Reading a nanobody interface with archease

The starting design is a nanobody (VHH) modelled against archease, a bacterial protein. Every structure here is computed, and every statement about binding comes from a prediction, not a measurement.

Target sequence: MAGGFELLDHTADVGIRAWGGDAREAFAQAALGLAELMGVRASGPGEVRRIRLEGEDPADLLVGFLNELLYLHETELAGFVRVEVEEVSDRALEAEVELAPLRGPGGGVAVKAATYHQVAVERRPDGAVEVRVYVDV

Starting nanobody: EVQLVESGGGLVQAGGSLRLSCVASGITISGRMMAWYRQPPGNERDWVATILFEFTKYADSVKGRFTVSRDNAKNTLYLQMNSLEPEDTATYYCWDYSDQIWGQGTLVTVSS

Residues are numbered sequentially along each chain, not by an antibody scheme. The nanobody's CDR2 lies against the target's strands: L52 touches L7 and V14, F53 covers L7, L8, D9 and V14, and F55 meets V14 and V137. At a target helix, the binder's M33 rests on L37 and its S98 hydrogen-bonds to E36. The binder's T50, K57 and Y97 hydrogen-bond to the backbone of a glycine-rich target loop, at G107, G108 and G106 respectively, while framework W47 leans on that loop's P105 and G107.

Each mutant is compared with the baseline, the best design so far.

1. Is F53R worth making, given that the binder's F53 lies across the target's L7, L8, D9 and V14? Probably not; binding is predicted to fall. The mutant has no reliable placement on the target, so its contacts cannot be read. Arginine might seem a partner for D9, but the rest of this patch is greasy and probably a poor home for a charge.

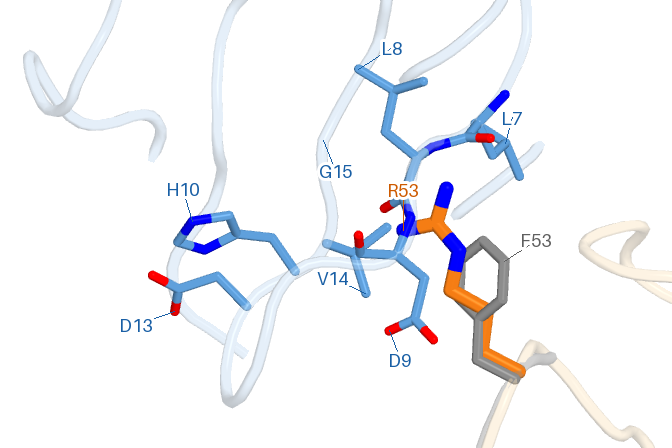
F53R laid onto the earlier design's pose near target L7, L8, D9 and V14, with the old side chain gray, the new one orange and target residues blue. Throughout, dashed lines are the polar contacts of just the one model drawn; only those that persist from model to model count as bonds in the text.

2. In CDR1, M33 rests on the target's L37. Will the M33R mutant bind worse? Yes, the prediction is worse, and no dependable pose emerges. Methionine offers leucine a flexible, nonpolar surface, whereas arginine's charged tip would likely be costly to bury there.

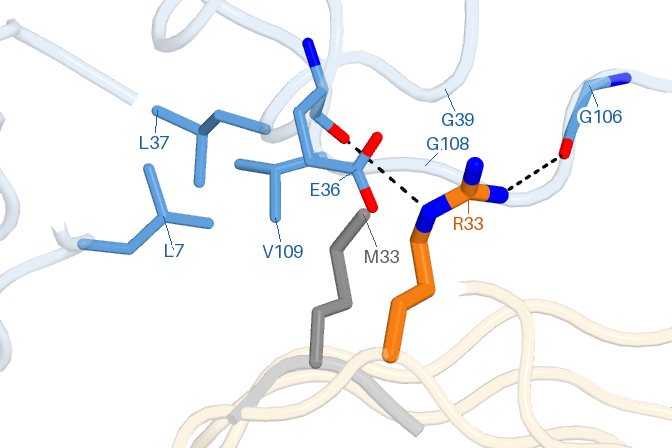
M33R with target residues including L7, E36, L37 and V109.

3. The binder's L52 sits against the target's L7 and V14. Would skipping L52D mean missing a better binder? No, predicted binding declines, and the complex becomes uncertain. Aspartate is shorter than leucine and prefers water, so it plausibly gives up a hydrophobic contact and strands a charge between nonpolar side chains.

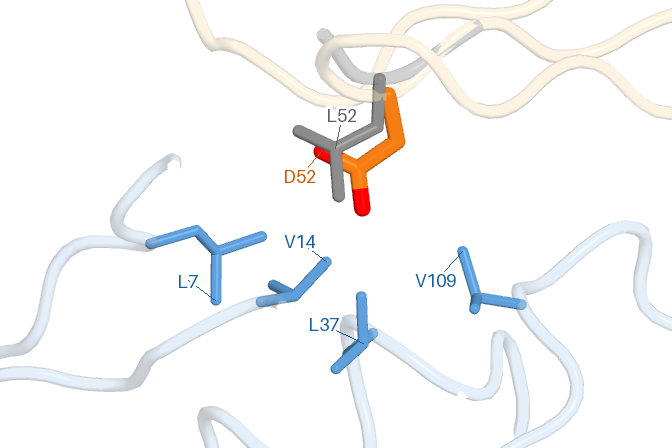
L52D laid onto the earlier design's pose beside target L7, V14, L37 and V109.

4. Is M33F worthwhile, putting an aromatic ring where the binder's methionine meets the target's L37? Probably not; weaker binding is expected, and the model cannot settle on a pose. With both arginine and phenylalanine losing, hydrophobicity alone seems insufficient. The site may need methionine's slim, adaptable shape.

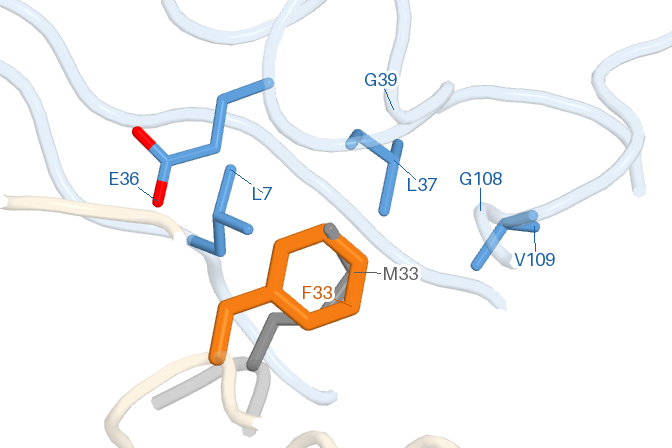
M33F with target residues including L7, E36, L37 and V109.

5. In CDR3, S98 hydrogen-bonds to the target's E36. Does S98G bind worse? No, about equally in the prediction, so the baseline stays. Glycine only grazes the target's E36 and R41, and the binder's F55 trades contact with V14 for V109. The serine's hydrogen bond apparently adds little, perhaps because water can replace it.

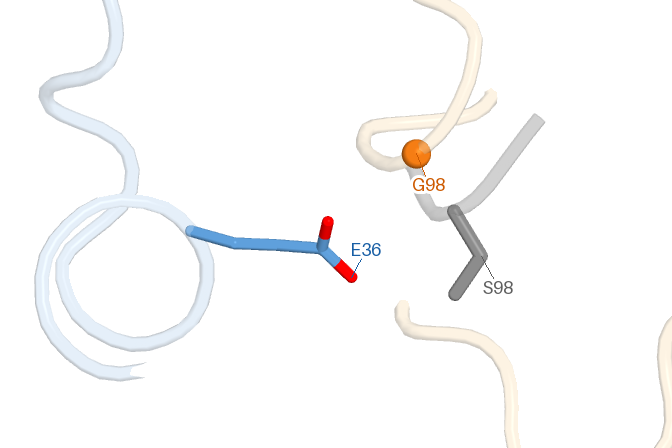
S98G beside target E36.

6. Would leaving out F53I, which replaces the binder's ring over target L7, L8, D9 and V14, mean missing a better binder? Yes, it is predicted to bind better, and it becomes the baseline. I53 touches only the target's D9 and hydrogen-bonds to it through its own backbone. The binder's L52 now reaches D9 too, and its E54 gains a backbone hydrogen bond to D9 and a bond to the backbone of T11, although K57 loses its bond to G108. A compact, branched side chain that favors extended backbone may let CDR2 settle against the target strand, as neither the ring nor the long arginine seems to.

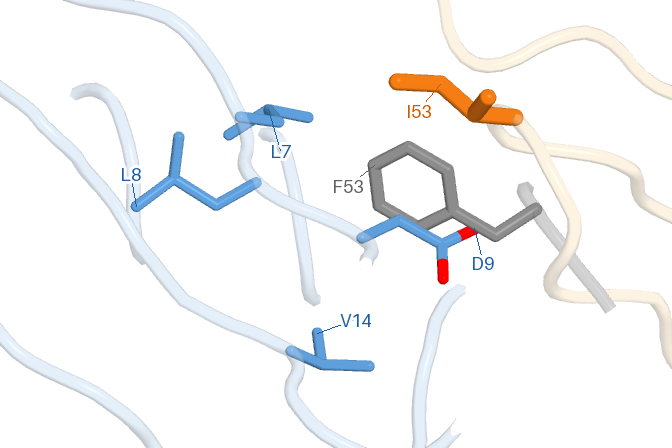
F53I with target L7, L8, D9 and V14.

7. In this baseline, the binder's F55 contacts the target's V14 and V109 and makes a backbone hydrogen bond to D9. Is F55G worth trying? Probably not; a large drop in binding is predicted, with no trustworthy pose. Glycine removes the whole nonpolar contact and loosens the backbone, either of which could unsettle CDR2 in this design.

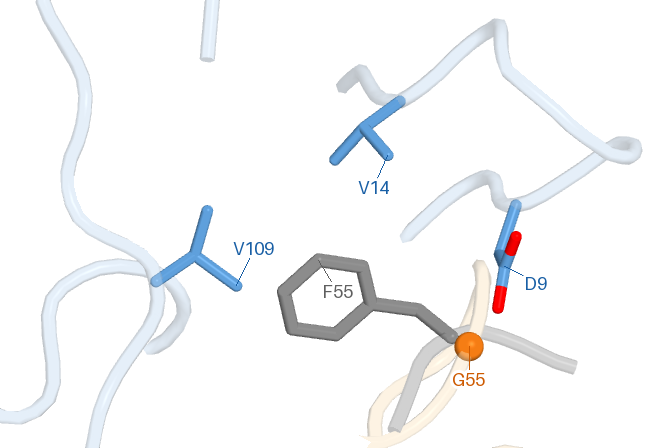
F55G laid onto the earlier design's pose near target D9, V14 and V109.

8. At the base of CDR3, W95 lies against the target's P105. Is W95H going to bind worse? Yes, by prediction, and its position on the target is unresolved. Proline stacks well on broad aromatic faces, and histidine's smaller, more polar ring probably covers it less effectively.

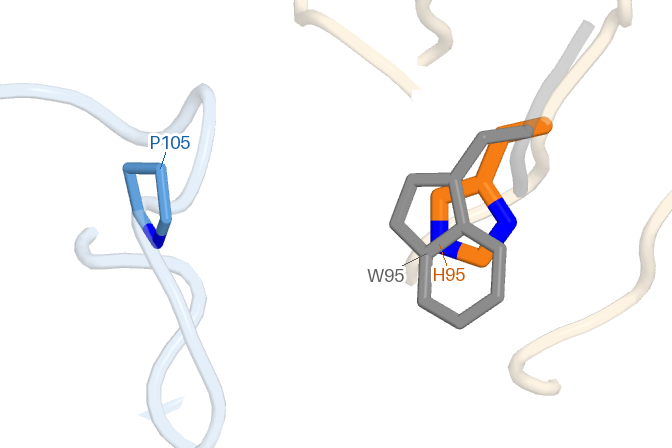
W95H beside target P105.

9. F55K puts lysine where the binder's ring meets target V14 and V109, with its backbone bonded to D9. Would passing it over cost a better binder? No, modelled binding falls sharply, and no convincing complex forms. Lysine has a long hydrocarbon stem, but it ends in a charge and seems a poor stand-in for a ring beside two valines.

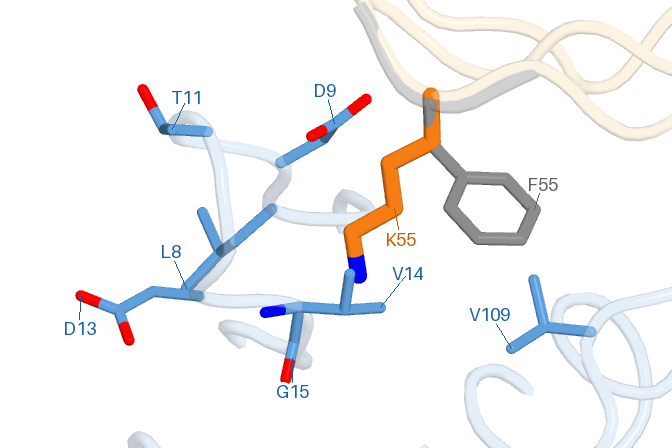
F55K laid onto the earlier design's pose among target residues including D9, V14 and V109.

10. The binder's Y97 touches the target's G39 and G106 and hydrogen-bonds to the backbone of G106 and G107. Is Y97E worth it? Probably not; predicted binding is far weaker, and the pose is in doubt. Glycines leave backbone exposed for a flat ring to lie on. Glutamate lacks that ring and cannot donate a hydrogen bond as tyrosine does, which likely explains the loss.

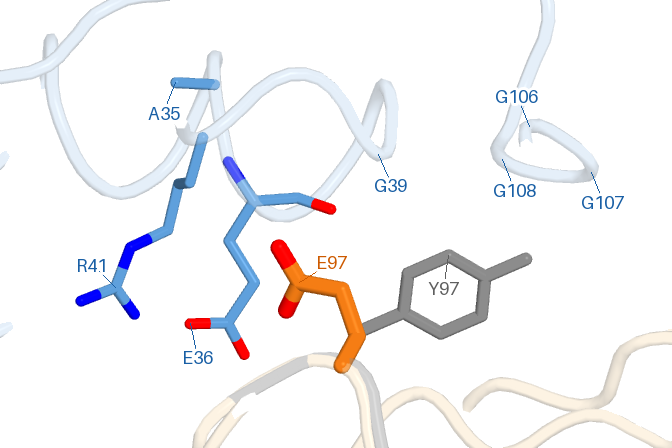
Y97E laid onto the earlier design's pose near target residues including E36, G39, G106 and G107.

11. F55A keeps just a methyl group where the binder's F55 touches target V14 and V109 and bonds through its backbone to D9. Will it bind worse? Yes, much worse in the model, with no secure placement. Alanine is less flexible than glycine yet also loses heavily, suggesting that this baseline depends on the ring itself.

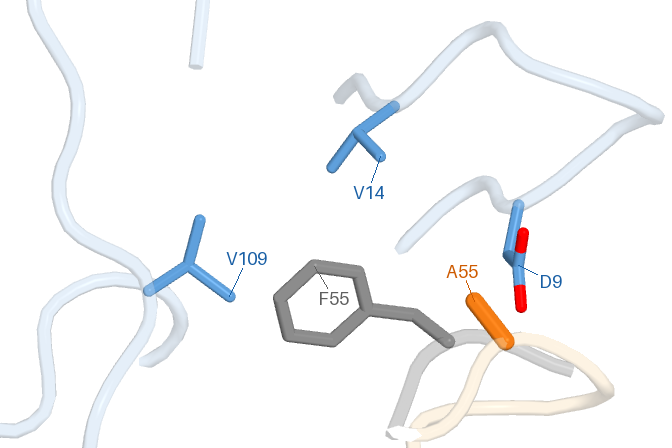
F55A with target D9, V14 and V109.

12. The binder's S98 still hydrogen-bonds to the target's E36. Would omitting S98R mean overlooking a better binder? Yes, stronger binding is predicted, and the baseline now carries F53I+S98R. R98 forms a salt bridge with E36 and presses against both it and the target's F5, while the binder's K57 regains its bond to the backbone of G108. Serine and glycine are probably too small to use this site, whereas arginine supplies both reach and a complementary charge.

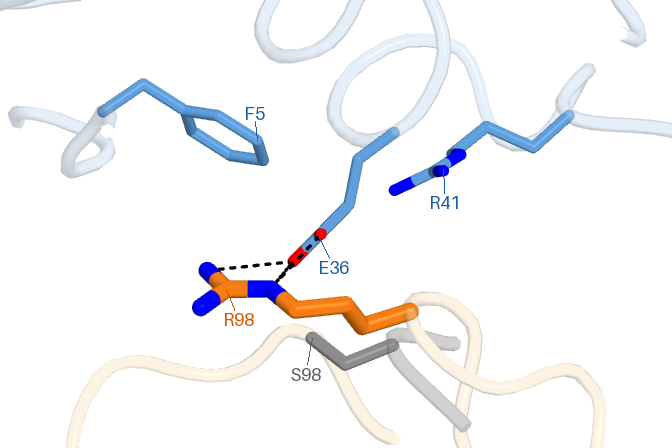
S98R with target F5, E36 and R41.

13. With R98 in place, the binder's F55 touches target V109 and keeps its backbone bond to D9. Is F55A worth making here? Not for binding; little change is expected, and the baseline stands. A55 keeps the D9 bond but loses V109, and the binder's L52 picks up the target's L37. The same substitution is predicted to be very costly in mutant 11, so R98 may anchor the complex well enough to make the ring dispensable. A substitution's effect can depend on the rest of the design.

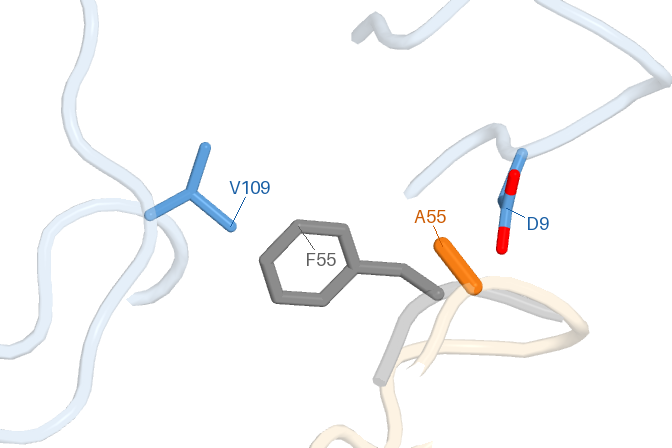
F55A with target D9 and V109.

14. F55Y adds a hydroxyl to the binder's ring beside target V109, at the residue whose backbone bonds to D9. Does it bind worse? No, better according to the prediction, and the baseline becomes F53I+S98R+F55Y. Y55 makes the same contacts as phenylalanine, so these do not explain the gain. The hydroxyl might suit a partly exposed ring edge, but that is conjecture.

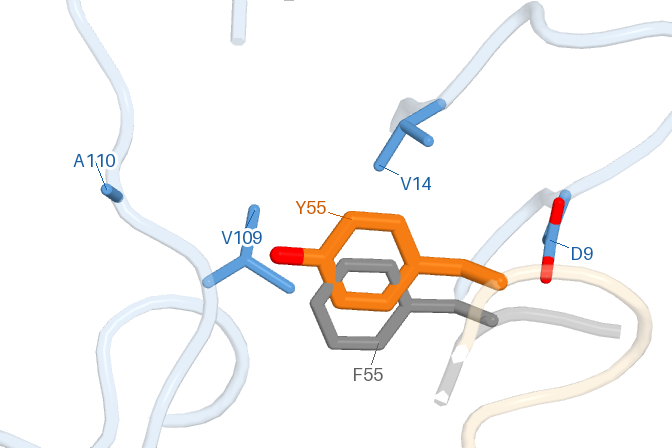
F55Y with target D9, V14, V109 and A110.

15. The binder's Y55 rests on target V109 and has a backbone bond to D9. Would dropping Y55W mean missing a better binder? No, computed binding declines, so tyrosine stays. W55 retains both contacts, but the binder's neighboring E54 no longer lies against the target's H10. The larger ring may nudge CDR2 out of its best fit.

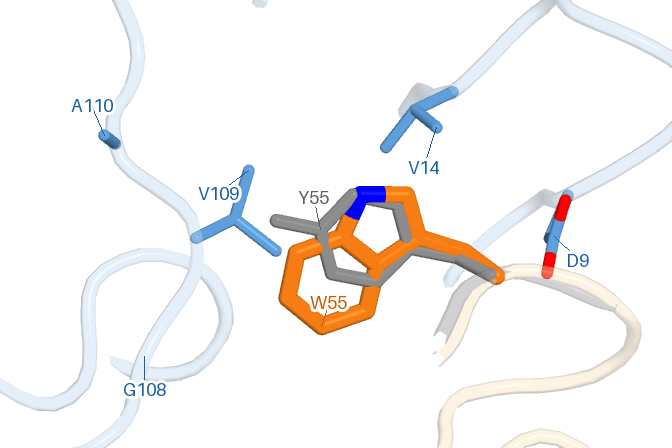
Y55W with target D9, V14, G108, V109 and A110.

The best design overall is F53I+S98R+F55Y. It is predicted to bind far better than the start, though confidence in its modelled interface is only moderate.

Final nanobody: EVQLVESGGGLVQAGGSLRLSCVASGITISGRMMAWYRQPPGNERDWVATILIEYTKYADSVKGRFTVSRDNAKNTLYLQMNSLEPEDTATYYCWDYRDQIWGQGTLVTVSS

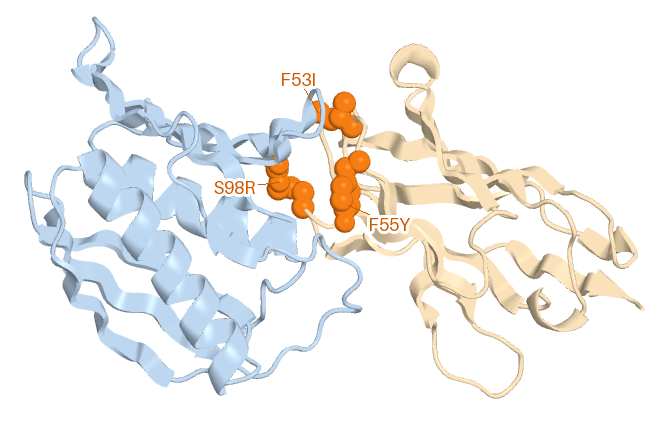
The whole final complex, with the target pale blue, the binder pale orange and the side chains that differ from the start as orange spheres.

The predictions favor a binder that holds three parts of this target. Along the strand around target D9, they favor backbone hydrogen bonds from binder positions 53 to 55, with nonpolar leucine at 52, compact isoleucine at 53 and tyrosine at 55 against target V109. At the helix, they favor flexible methionine at binder position 33 against target L37, and arginine at 98 pairing with target E36 and reaching F5.

At the target loop from P105 to G108, the predictions favor keeping the aromatic binder residues W95 and Y97. The binder's Y37, W47, T50, K57 and W102 also contact this loop in the final model, though none is tested by substitution.

The changes to avoid, as modelled, are arginine at binder position 33 or 53, aspartate at 52, lysine at 55, glutamate at 97, a smaller polar ring at 95, phenylalanine at 33 and tryptophan at 55. Shrinking position 55 is tolerated only in the design with R98, and brings no predicted gain even there.